Changes to a nanobody against a bacterial SUI1 domain-containing protein

The target was a bacterial protein containing a SUI1 domain, and the binder was a nanobody (VHH) of 119 residues.

Target sequence: MKRSSTGGLVYSTESGRMCPVCRQALAQCQCKSSAPAPAGDGVARVSRETKGRGGKSVTLVRGLALDPVALGVLGKQLRTACGSGGTVKDGVIEVQGDHCDRIIDTLTKSGHRAKRAGG

Starting nanobody: QVQLQESGGGLVQAGGSLRLSCAASGSIIIILYMGWYRQAPGKLRELVAAILNLGVTAYADSVKGRFTISRDNAKNTVYLQMNSLKAEDTAVYYCNAAIRGEEGQRYYWGQGTQVTVSS

The site on the target included a helical face running from V69 to T80, with the A65–D67 loop just before it. It also took in a helix end at K109 and S110, leading through G111 and H112 to the strand residue R113, and a largely looped stretch from S33 to P38.

All structures and binding outcomes here were predicted in silico, not measured. Numbering runs sequentially along each chain and follows no antibody scheme. Each step changed the nanobody and was compared with the baseline, the best design up to that point.

Step 1. The change was Y108L in CDR3, where the tyrosine had rested against target S34. The binder with Y108L was predicted to bind less avidly than the baseline, and the change was dropped. Leucine made no lasting contact, the pose shifted, and binder T57 lost its backbone hydrogen bond to target K76. The smaller side chain probably could not replace the broad face of the ring.

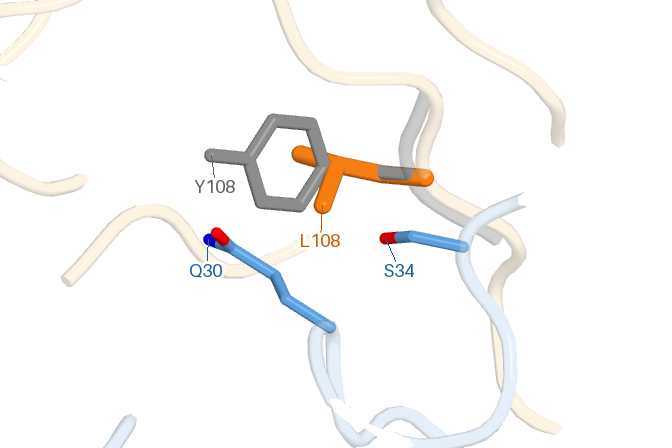
Y108L near target Q30 and S34, with the old binder laid onto the new pose, the old side chain in gray, the new one in orange and target residues in blue. Each close-up shows one of several predicted models, with close polar atoms joined by dashes; the description keeps to bonds found in a majority of the models.

Step 2. Y108I put a β-branched side chain in place of the same tyrosine beside target S34. When it was introduced, the modelled complex was weaker, so Y108 stayed. Isoleucine also failed to hold the target, and binder Y107 lost its hydrogen bond to the backbone of target D67. Hydrophobic character alone did not seem to be enough here.

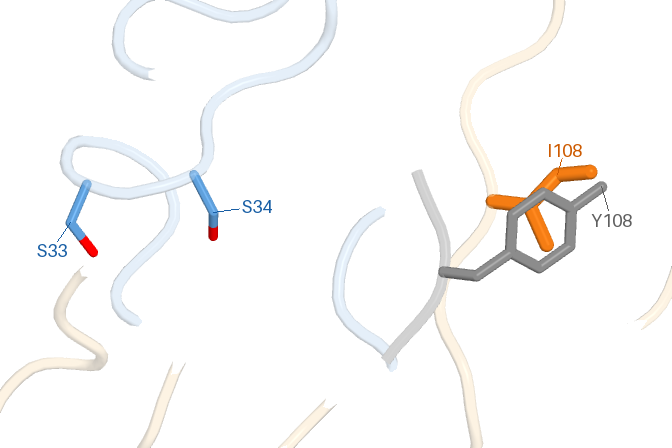
Y108I with target S33 and S34.

Step 3. R100D reversed a charge in CDR3. The arginine had hydrogen-bonded to the backbone of target G111 and lain against target R113, despite their like charges. Carrying R100D, the binder formed a predicted interaction far weaker than the baseline's, and the change was rejected. No reliable pose emerged, so there were no new contacts to inspect. An acid near R113 might look attractive, but aspartate is short and cannot donate a hydrogen bond to a backbone carbonyl, which may have mattered more.

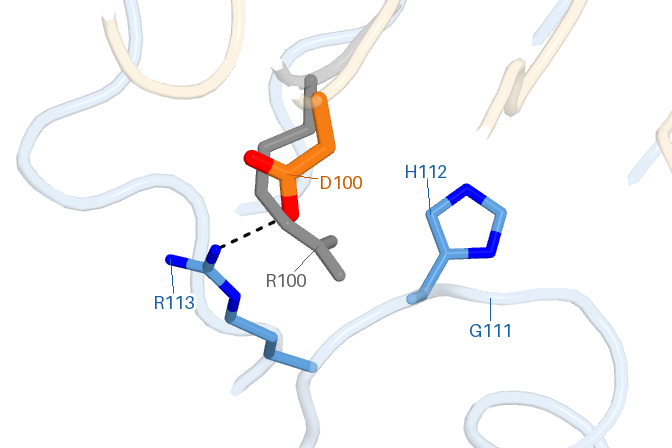
R100D with target G111, H112 and R113.

Step 4. Y108D replaced the ring against target S34 with a small acid. The result was a looser predicted binder than the baseline, and it was set aside. Aspartate found no stable partner, and hydrogen bonds were lost from binder T57 to target K76 and from binder Q105 to target L64. With leucine, isoleucine and aspartate all losing the S34 contact, the position appeared to need tyrosine's size or flat shape.

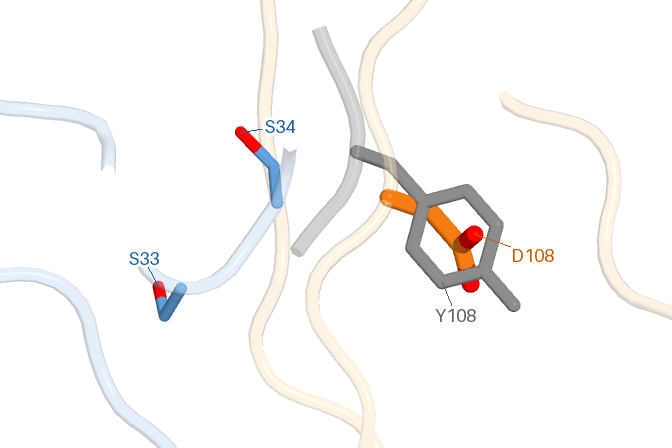
Y108D with target S33 and S34.

Step 5. Y107V changed a well-connected CDR3 residue. The tyrosine had touched target A37, L66 and D67, hydrogen-bonded to both the side chain and backbone of D67, and paired backbone to backbone with target A35. The binder with Y107V was expected to bind less avidly than the baseline, so Y107 was retained. Valine kept none of these contacts consistently, and the pose moved. A long ring with a hydroxyl tip probably tied the two target loops to CDR3 in a way valine could not.

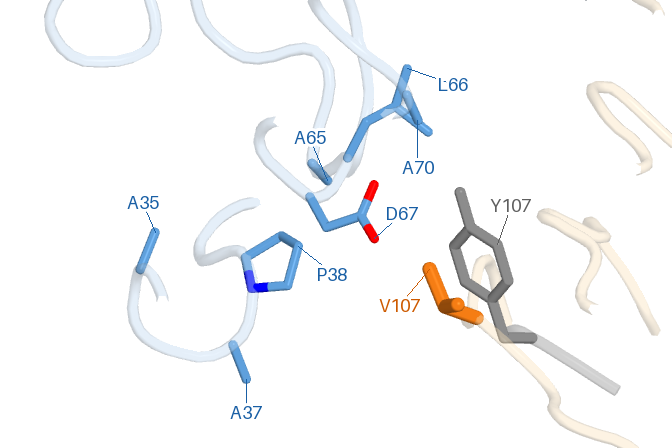
Y107V with target A35, A37, P38, A65, L66, D67 and A70.

Step 6. V56F enlarged a CDR2 residue that had touched only target Q77. With this change the computed complex was tighter, and the design became the baseline. Phenylalanine lay across target V73, K76 and Q77, although binder T57 lost its backbone hydrogen bond to K76. Lysine and glutamine have nonpolar stems, and covering these along with V73 probably outweighed the lost bond.

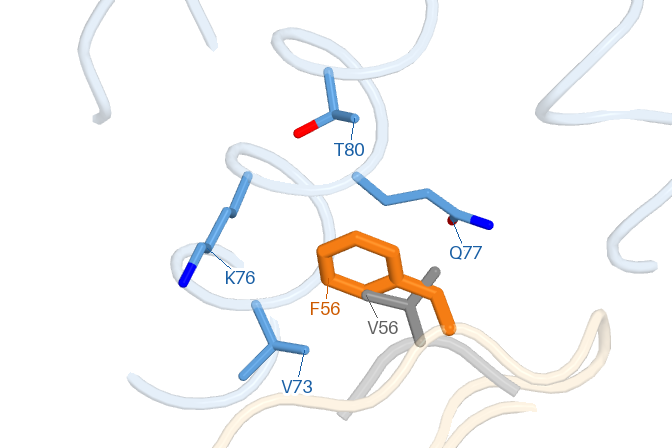
V56F with target V73, K76, Q77 and T80.

Step 7. A58D placed an acid in CDR2 where alanine had touched target V73. Carrying A58D, the binder formed a stronger predicted interaction than the baseline, and the change was carried forward with V56F. Aspartate kept the V73 contact, reached target K76 and formed a salt bridge with it. Elsewhere, binder Y107 lost its hydrogen bond to the side chain of target D67. The new charge pair was the likely source of the gain.

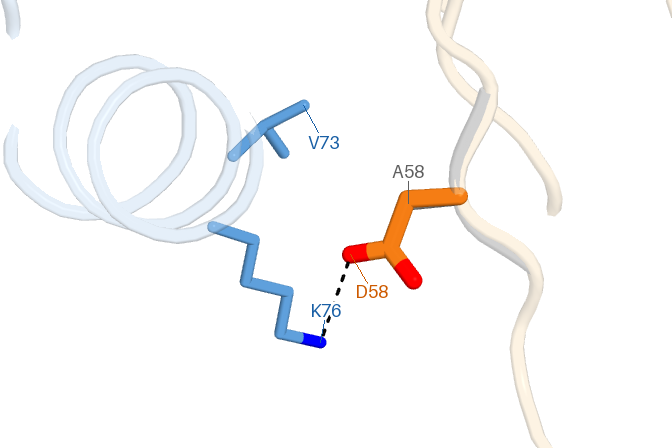
A58D with target V73 and K76, the old binder laid onto the new pose.

Step 8. Q105I changed a CDR3 glutamine that, in this baseline, touched target A37, shared a backbone hydrogen bond with it, and bonded to the backbone of target A65. The result was predicted to be about as tight a binder as the baseline, which stayed in place. Isoleucine only grazed A65 and the pose shifted. Binder I30 lost contact with target G111, and binder R106 lost a hydrogen bond to target S34. The contacts did not explain why these losses cost so little.

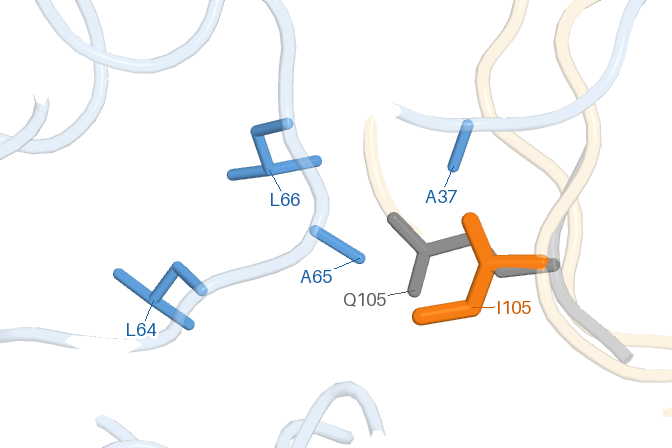
Q105I with target A37, L64, A65 and L66.

Step 9. N53S shortened a CDR2 residue that had sat against target S110 and hydrogen-bonded to its backbone. The binder with N53S was expected to bind about as avidly as the baseline, and the change was not adopted at this step. Serine lost the packing but kept the hydrogen bond, suggesting that either small polar side chain could serve.

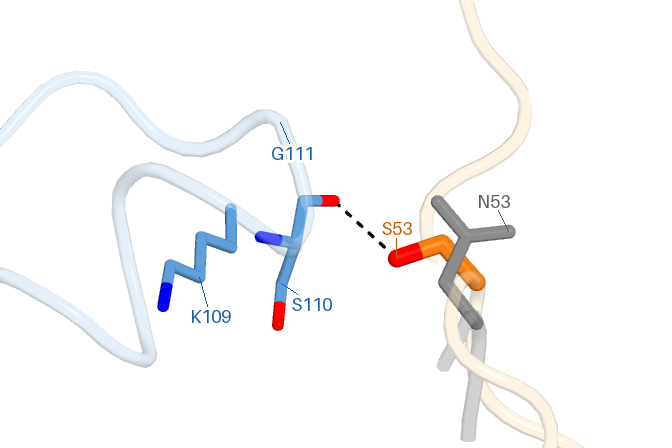
N53S with target K109, S110 and G111.

Step 10. L32T altered a CDR1 leucine lying against target G111 and H112. When it was introduced, the predicted complex was weaker, and L32 stayed. Threonine touched the same two residues, so the contacts alone did not account for the result. A shorter, more polar side chain may have covered this loop less well.

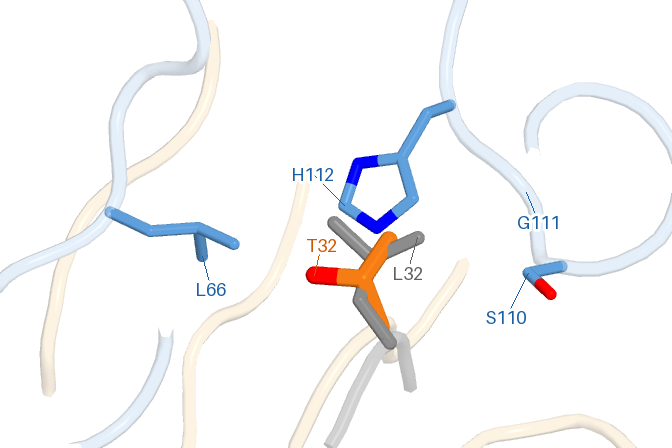
L32T with target L66, S110, G111 and H112.

Step 11. R100E put glutamate in place of the arginine that was still hydrogen-bonded to the backbone of target G111, close to target R113. Carrying R100E, the binder formed a weaker modelled interaction than the baseline, and the change was discarded. Glutamate made no persistent contact, even with R113, and the pose shifted. Neither acid could donate the bond to G111, which suggested that this bond was worth more than relieving the like charges.

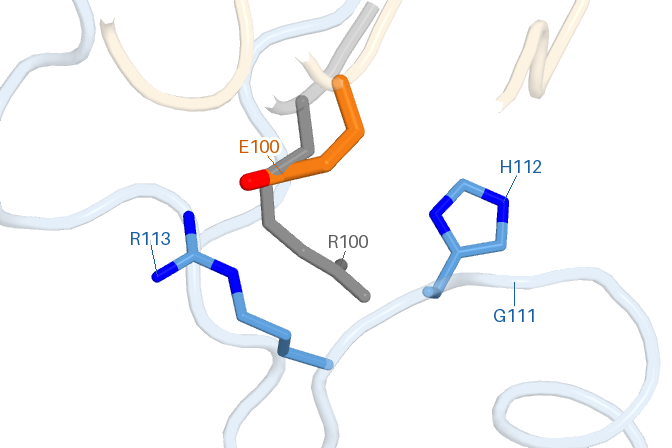
R100E with target G111, H112 and R113.

Step 12. F56V restored the original valine, now alongside D58, in place of the ring that covered target V73, K76 and Q77. This gave a much looser predicted binder than the baseline, so F56 remained. Valine reached only Q77. Binder Q105 gained a hydrogen bond to the backbone of target L64, while binder R106 lost its bond to target S34. The drop reinforced the inference that broad coverage of the helix mattered, even with the acid at 58 present.

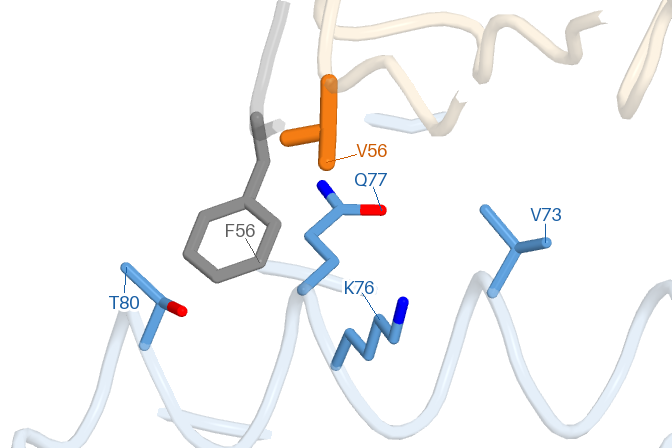
F56V with target V73, K76, Q77 and T80.

Step 13. F56E exchanged the same ring over target V73, K76 and Q77 for an acid. The binder with F56E was predicted to bind far less avidly than the baseline, and it was not kept. Glutamate touched only Q77 and formed no salt bridge with K76. Binder Y37, A50 and D58 lost their packing against target V69, V73 and K76, respectively. Regained hydrogen bonds from binder T57 to target K76 and from binder Q105 to target L64 did not compensate. Position 56 seemed to need nonpolar bulk, despite the nearby lysine.

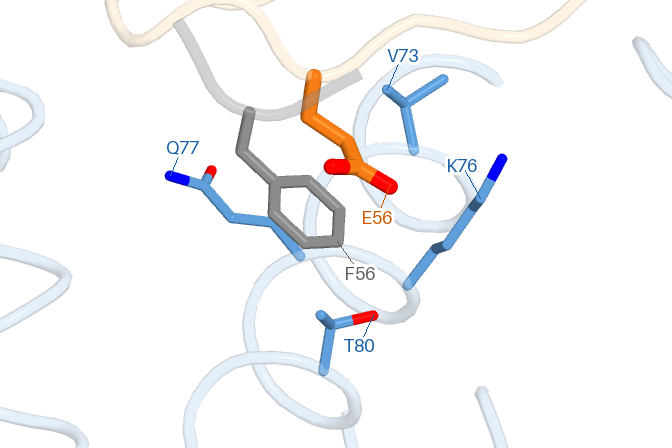
F56E with target V73, K76, Q77 and T80.

Step 14. A50Y introduced a large ring in CDR2 where alanine had touched target V73. With it, the computed complex was much weaker, and A50 was retained. Tyrosine contacted target V69, A70 and V73, and the pose shifted. Binder Y33 gained contact with target L66 and a hydrogen bond to target D67, and binder Y107 bonded to the backbone of target A65. These added contacts did not explain the loss. Possibly the ring was too large for the space and displaced the helix from a better fit.

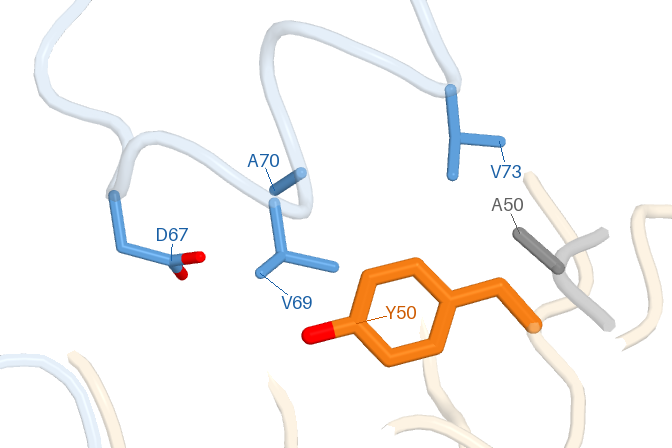
A50Y with target D67, V69, A70 and V73.

Step 15. Y33F+N53S+Q105I changed all three CDRs. Y33 had touched target A70 and V73, N53 had touched and hydrogen-bonded to target S110, and Q105 had engaged target A37 and A65. Carrying all three, the binder formed a stronger predicted interaction and became the baseline. F33 kept both helix contacts, and S53 kept both the packing and the bond at S110. I105 held its contact and backbone bond with A37 but lacked the bond to A65. The pose shifted, and binder Y107 regained its hydrogen bond to the side chain of target D67. Removing a hydroxyl beside a nonpolar patch may have helped. However, Y33F was never tried alone and the other two had each made little difference, so the gain could be credited only to the combination.

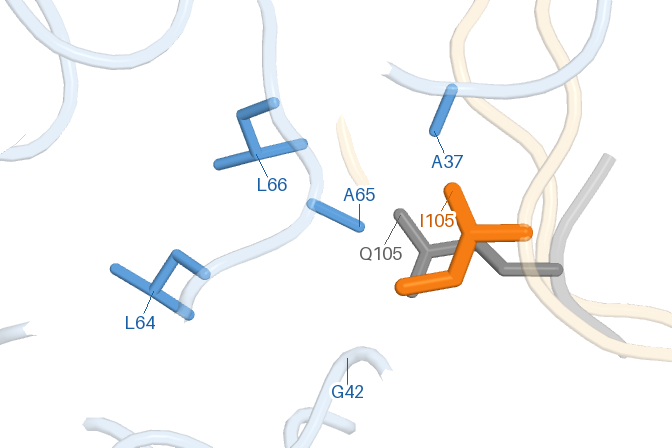
Q105I, one of this step's three changes, with target A37, G42, L64, A65 and L66.

Step 16. E103Y replaced a CDR3 glutamate that had no consistent contact with the target. The result was predicted to bind about as tightly as the baseline, and the change was left out. The pose shifted, but tyrosine found no lasting partner either, so this position probably contributed little to the interface.

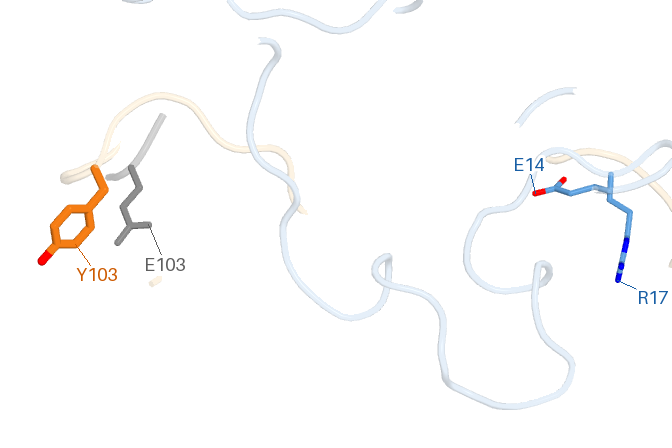
E103Y with target E14 and R17.

The best design was the one from step 15, carrying Y33F+N53S+V56F+A58D+Q105I. It was predicted to bind far better than the starting nanobody, and its interface was modelled with confidence.

Final nanobody: QVQLQESGGGLVQAGGSLRLSCAASGSIIIILFMGWYRQAPGKLRELVAAILSLGFTDYADSVKGRFTISRDNAKNTVYLQMNSLKAEDTAVYYCNAAIRGEEGIRYYWGQGTQVTVSS

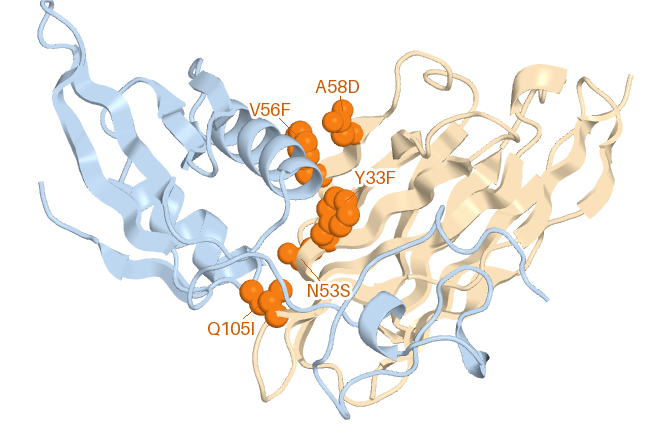
The whole final complex, with the target in pale blue, the binder in pale orange and the side chains that differ from the start as orange spheres.

The predictions favored close, mostly nonpolar coverage of the target helix around V73. That meant an aromatic ring at binder position 56 across V73, K76 and Q77, an aspartate at 58 paired with K76, and a small residue at 50. Binder F33 completed this face, along with Y37, L47 and L52, which were never varied.

At target S110–H112, the predictions favored leucine at binder position 32, a small hydrogen-bond donor at 53 and arginine at 100 to reach the G111 backbone. Along the target's loops, they favored tyrosine at both 107 and 108, the first linking A35 and A37 with L66 and D67, the second resting against S34. Position 105 tolerated glutamine or isoleucine, and 103 glutamate or tyrosine.

The changes to avoid, on these predictions, were smaller side chains at 32, 56, 107 or 108, bulk at 50, and acids at 56, 100 or 108. A nearby positive charge on the target did not by itself justify an acid, which was favored only at 58, where a salt bridge formed in the model.